Substitutions in a minibinder against ATP synthase subunit delta

Our target is the delta subunit of ATP synthase. The site is a largely helical surface, where hydrophobic side chains lie among charged ones.

Here is the target: MPNETLARRYATAVFELAREAGKVGGVQHDLHTFTEALAADEDVRKFFRSPVVDRHEKETIVGQAFDKLDPIALHTILLLVRKRRENLVEEIVAQFDILEREARGAQELRVSSARELSKAELDAIVQRLSSAYHTAFDVTQNVDAELIGGVRITMGDKLADGTIAGRLDDIARLLSTN

And here is the starting binder, 68 residues long: SEDENDEFDIMFDILIIIAKAFGDPVLYKKLKKLHKKHQKKVENGEEISFEKEKEAAIKLFRELLKNN

The two are predicted to dock like this:
């Protein structure tokens, strides 16, 4: 398997776990703490990459030396040791950074409503959705008189699905009660 | 796809290591069992909903976070 493709798969798996835990920034920071230690100290780098060090001893020593890292970051690194894939760690972190930038970049949020919404109303929608999805949104408003007493919200390639229906009900209630 | 399956195998491996490190043998066993079921579906050529497989793994991950 090509190393770049495998590194991307690790990064995607780690990113999904970090996102679900609400810890993307923290996991990112801790992955960089590790790779910066490798860059700064030739002895640490040689030890981590050595093919002759017993994997269980390496796991123990690395786990103790970096025991303050978030468990997601630490155990990803220890999995690389277990799998003899230590050489992927820098590319994994680079791919994680790409995923974090993409997630932090503005996702499109299209709000369609029967009447023009005030800036305060739009800001409330963005704030609630940003909190719910842990992401930044770039909102565009469209007035569609054919909508009867409601709003339609589209986020990139996703329409609101059943897992967020309750949050959208709260927003719709905010917009329609008055 | 083969790429989605590889990603899930990596996700299970990470979660299993975390469960072992937290000393949670019940969740460790559940994660290993779920991983084996997923691998069997792949080996048998069964149709796989990766969204459902991901949700099952994430549900156990949420339990692990809640307990620790």

Every structure and effect we discuss comes from computational prediction, and no binding has been measured. The binder meets the target with its first and third helices. Each step alters the best design so far, which we call the template, and is judged against it.

We begin with D3S and L15W in the first helix, which together are predicted to strongly disfavor binding. In the template, D3 forms a salt bridge with target R9, and L15 rests against target L17. The variant cannot be placed reliably on the target. The lost charge or the bulky tryptophan could be responsible, and we keep neither substitution.

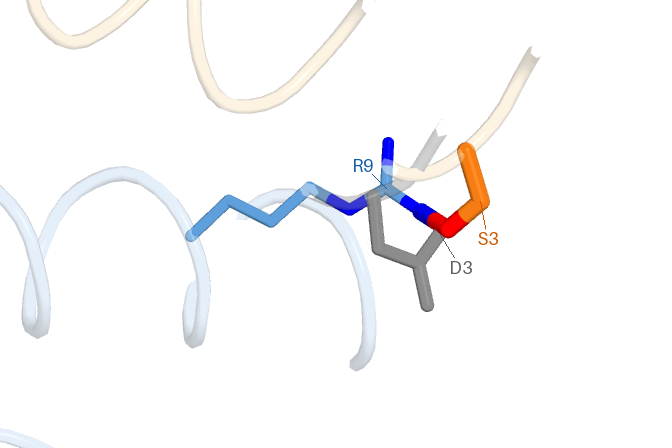
D3S beside target R9, with the old side chain gray, the new one orange and target residues blue. Each close-up shows one of several predicted models, with close polar atoms joined by dashes; the text follows the consensus of the predictions, so the two can differ.

In the next step, D13E performs on par with the template in the prediction. Either acid touches target L79 and pairs with target K83, so the extra methylene seems to add little. D13 stays.

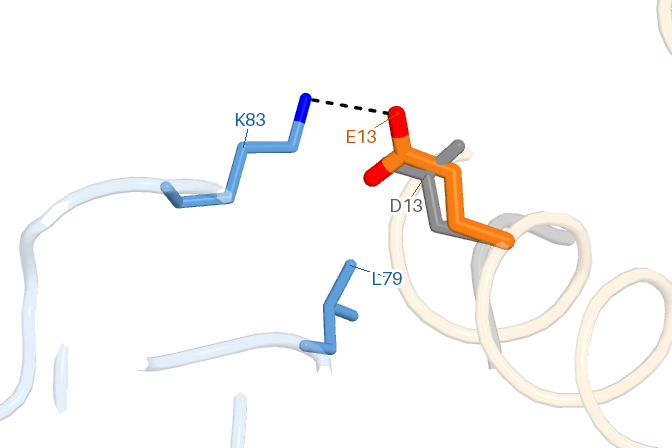
D13E with target L79 and K83.

One turn along, I17D is predicted to enhance affinity greatly. The isoleucine lies against target H75, L79 and R82. Aspartate keeps H75, gives up L79 and forms a salt bridge with R82, while binder I14 picks up target T76. This basic patch appears to prefer a small polar group to a branched hydrocarbon. The variant becomes our template.

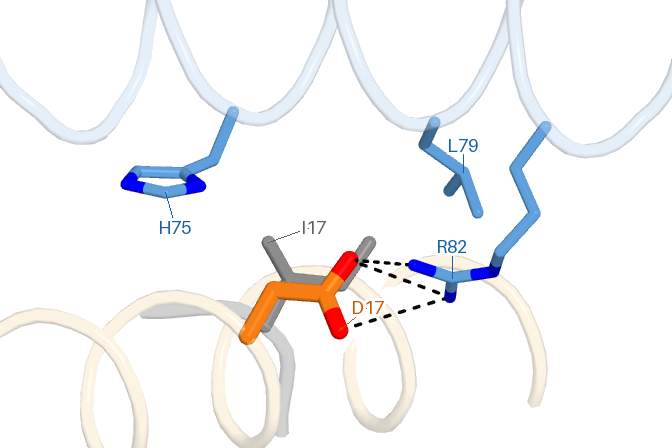
I17D with target H75, L79 and R82.

Once M11Y and D17Y are introduced, the binder is expected to hold the target far more loosely. Beforehand, M11 sits against target A13 and L17, and D17 pairs with target R82. Afterward there is no dependable model of the complex. The rings may crowd the interface, though we cannot single out either, and the template stands.

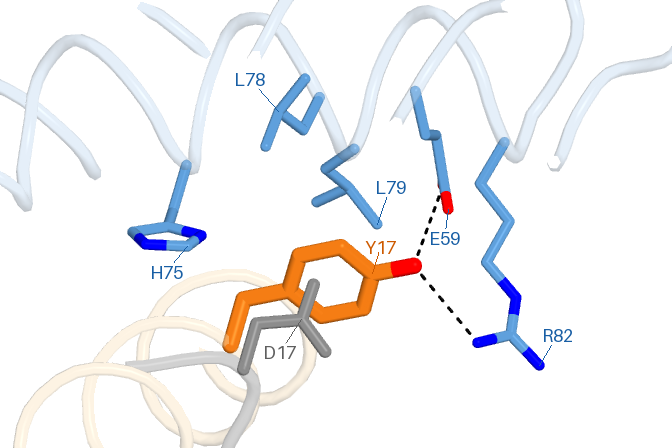
D17Y with target E59, H75, L78, L79 and R82.

Now consider E7Q with M11F, a pair that impairs predicted binding. Position 7 loses its charge and shifts from target R9 and T12 to T12 and A13. At position 11, phenylalanine retains target L17 but loses A13. Perhaps flexible methionine fits better than a rigid ring, although the glutamine may share the blame. Both are dropped.

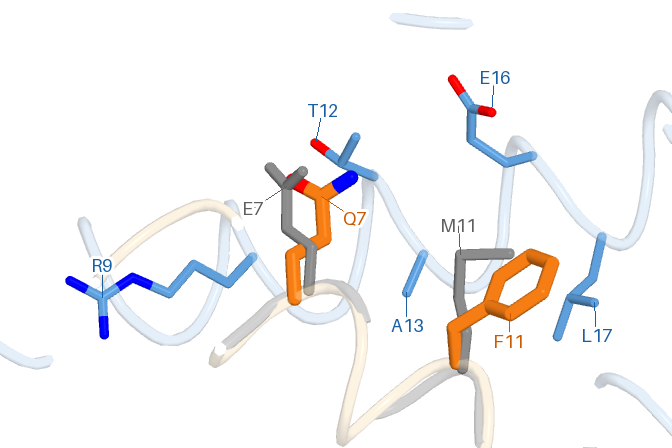
E7Q and M11F with target R9, T12, A13, E16 and L17.

On the third helix, I58R with R62H has a neutral influence on modelled binding. Both positions face target E20. The new arginine at 58 makes a salt bridge to it, while histidine at 62 loses the existing bridge and only grazes the glutamate. The charge pair has effectively moved, which may explain the even result. We keep the template.

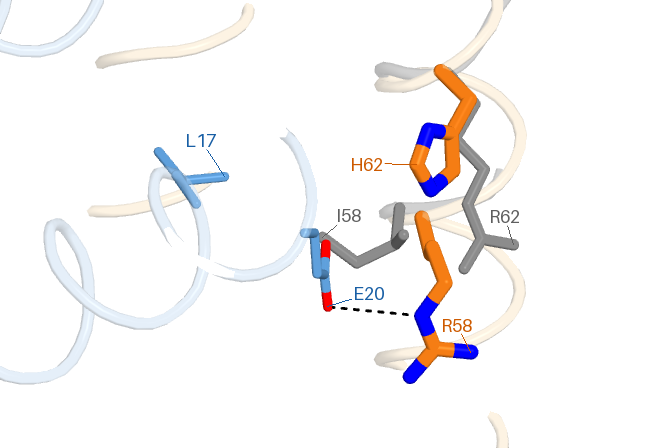
I58R and R62H with target L17 and E20.

Back on the first helix, I18L is predicted to perform better than the template. Both isomers touch target P71, I72 and H75. Elsewhere, binder M11 gains target E16, binder F61 trades target I72 for E20, and binder I14 loses target T76. These contacts offer no clear explanation, though leucine's shape or its greater preference for helices may help. L18 is carried forward.

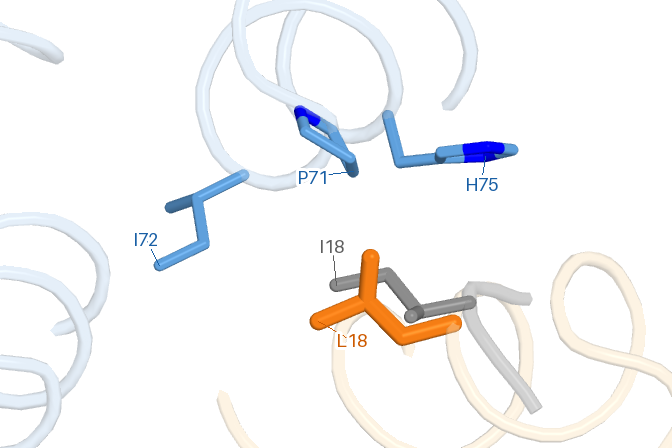
I18L with target P71, I72 and H75.

D6Y is computed to be an affinity-neutral substitution. The aspartate's salt bridge to target R9 disappears, and the tyrosine leans on target M1 instead. Binder E7 now pairs with R9, which plausibly compensates. D6 remains.

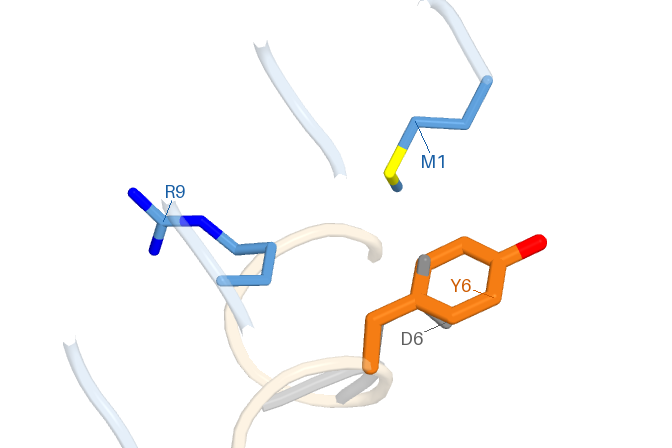
D6Y with target M1 and R9.

With I10W in place, the binder is predicted to bind more loosely. Isoleucine nestles among target R9, Y10 and A13. Tryptophan keeps Y10 but leaves the other two for target L79 and L80, and binder E7 ends up near the like charge of target E16. The large ring probably disturbs how the helix sits, so we retain I10.

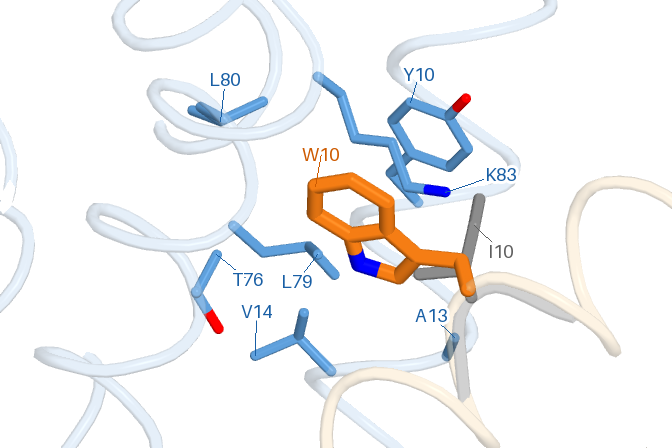
I10W with surrounding target residues, including Y10, A13, L79 and L80.

Next, look at D3E with I58L, which together improve computed binding. D3 has a salt bridge to target R9; the longer glutamate bridges to target R8 while still touching R9. Leucine at 58 meets target E20, just as isoleucine does. Longer reach or a steadier helix might account for the gain, but we cannot divide the credit. Both enter the template.

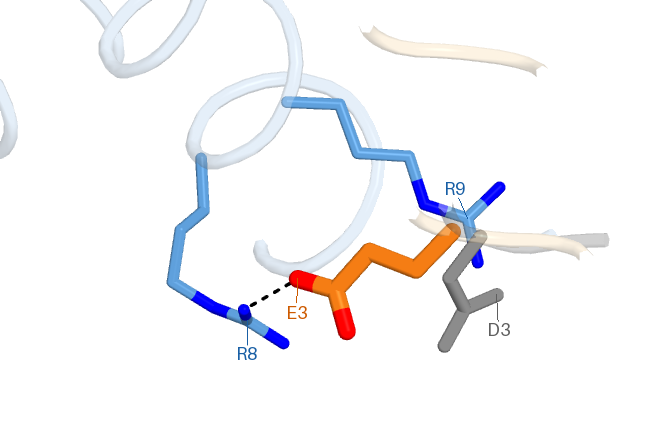
D3E with target R8 and R9.

K52E, in the third helix, has a neutral influence on predicted binding. Neither side chain makes lasting contact with the target, which is presumably why even a charge reversal goes unnoticed. It is not carried forward.

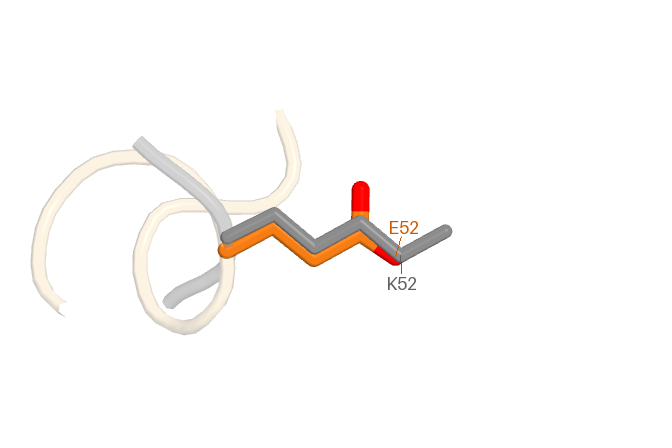
K52E, with no target residue near enough to draw.

The D17S variant performs about as well as the template in the model. Serine gives up the salt bridge to target R82 but hydrogen bonds to target H75. Meanwhile binder F61 regains target I72, and binder A21 loses target H75. So the bridge looks dispensable, and the earlier gain here may owe more to being small and polar than to being charged. D17 stays.

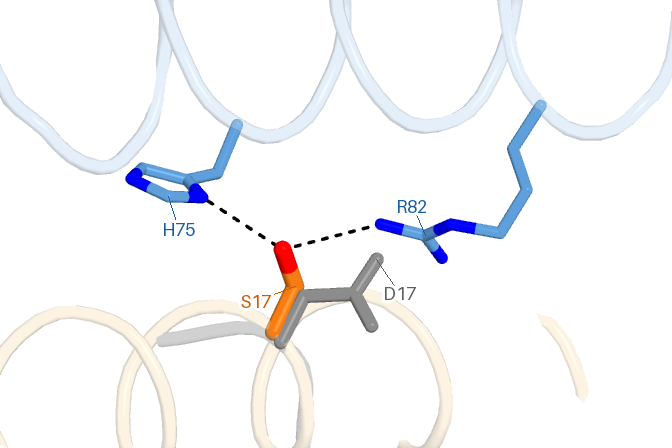
D17S with target H75 and R82, the old binder superimposed on the new pose.

E7I is predicted to be an affinity-enhancing substitution. In this template the glutamate touches only target T12, whereas isoleucine covers target R9, T12 and A13, although binder M11 loses target L17. A hydrophobic side chain likely suits the methyl groups of threonine and alanine and the aliphatic stem of arginine. We adopt I7.

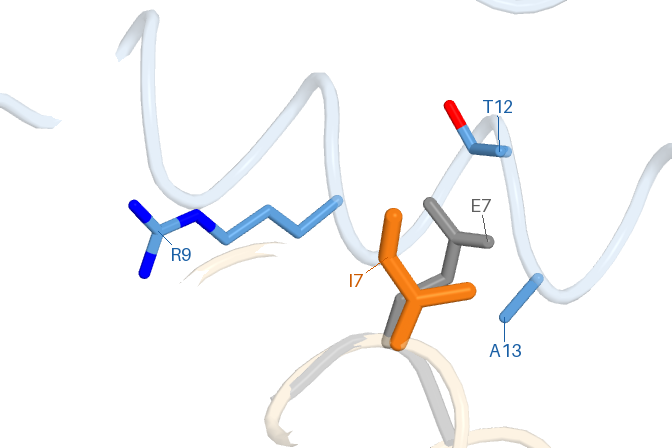
E7I with target R9, T12 and A13.

Once I7E and D17H are made together, the modelled binder holds the target more loosely. Position 7 loses target A13. Histidine at 17 hydrogen bonds to target E59 and H75 and touches L78, but lacks the bridge to R82. Binder M11 also exchanges target A13 for L17, and binder L18 loses target I72. Undoing the previous step could be enough to explain the decline, so histidine's own effect is unknown. Neither is kept.

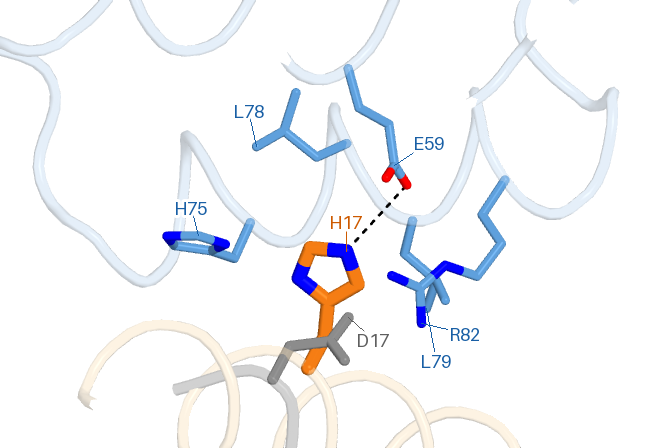
D17H with target E59, H75, L78, L79 and R82.

D13E gets another look on this template, and it doesn't appreciably move predicted binding. Glutamate preserves the contacts with target L79 and K83 and adds a salt bridge to R82, while binder E3 pairs with target R8. Extra charge pairs may be worth little where water competes for them. Again D13 stays.

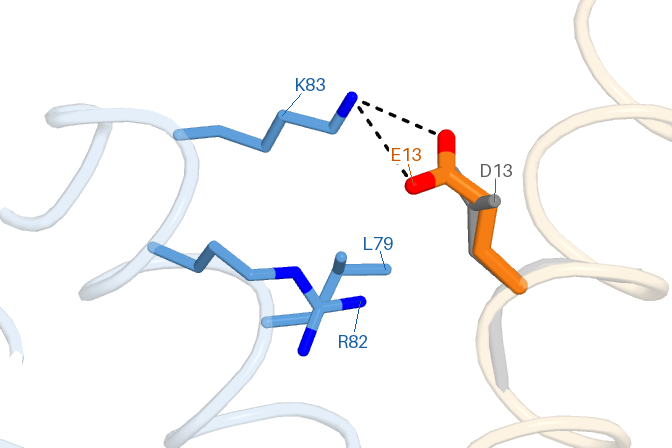
D13E with target L79, R82 and K83.

The best design overall carries D3E, E7I, I17D, I18L and I58L. It is predicted to bind far better than the start, with a confidently modelled interface.

Here is its sequence: SEEENDIFDIMFDILIDLAKAFGDPVLYKKLKKLHKKHQKKVENGEEISFEKEKEAALKLFRELLKNN

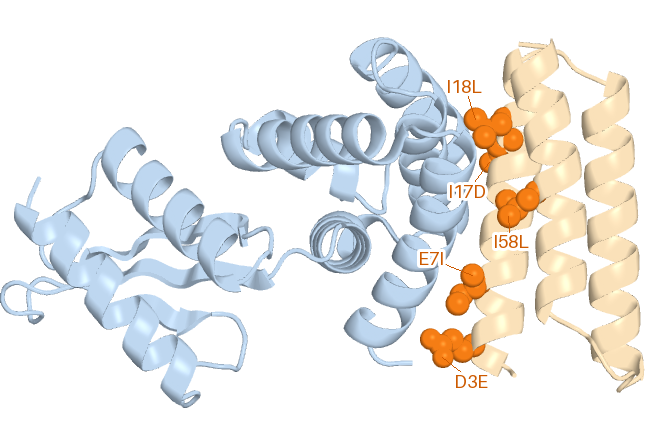
The whole final complex, with the target pale blue, the binder pale orange and side chains that differ from the start as orange spheres.

So what does this target want? The predictions favor a hydrophobic stripe along the binder's first helix. I7 and I10 cover the area around target R9 and A13, with M11 alongside; I14 and L15 meet target L17; and L18 lies against target P71, I72 and H75, with F22 also touching P71. At binder position 17, facing target H75 and R82, they favor a small polar residue, aspartate or serine.

Around that stripe, the favored design places acids at positions 3, 6 and 13, near target R8, R9 and K83, although position 6 tolerates tyrosine. On the third helix, L58, F61 and L65 cover target L17, E20 and A21, while K54 and R62 pair with target E16 and E20.

The predictions argue against isoleucine at binder position 17, tryptophan at 10 and glutamate at 7. Aromatic rings at 11, 15 and 17 also deserve caution, though they appear only in paired substitutions. On this surface, a side chain that fits its surroundings seems to count for more than another salt bridge.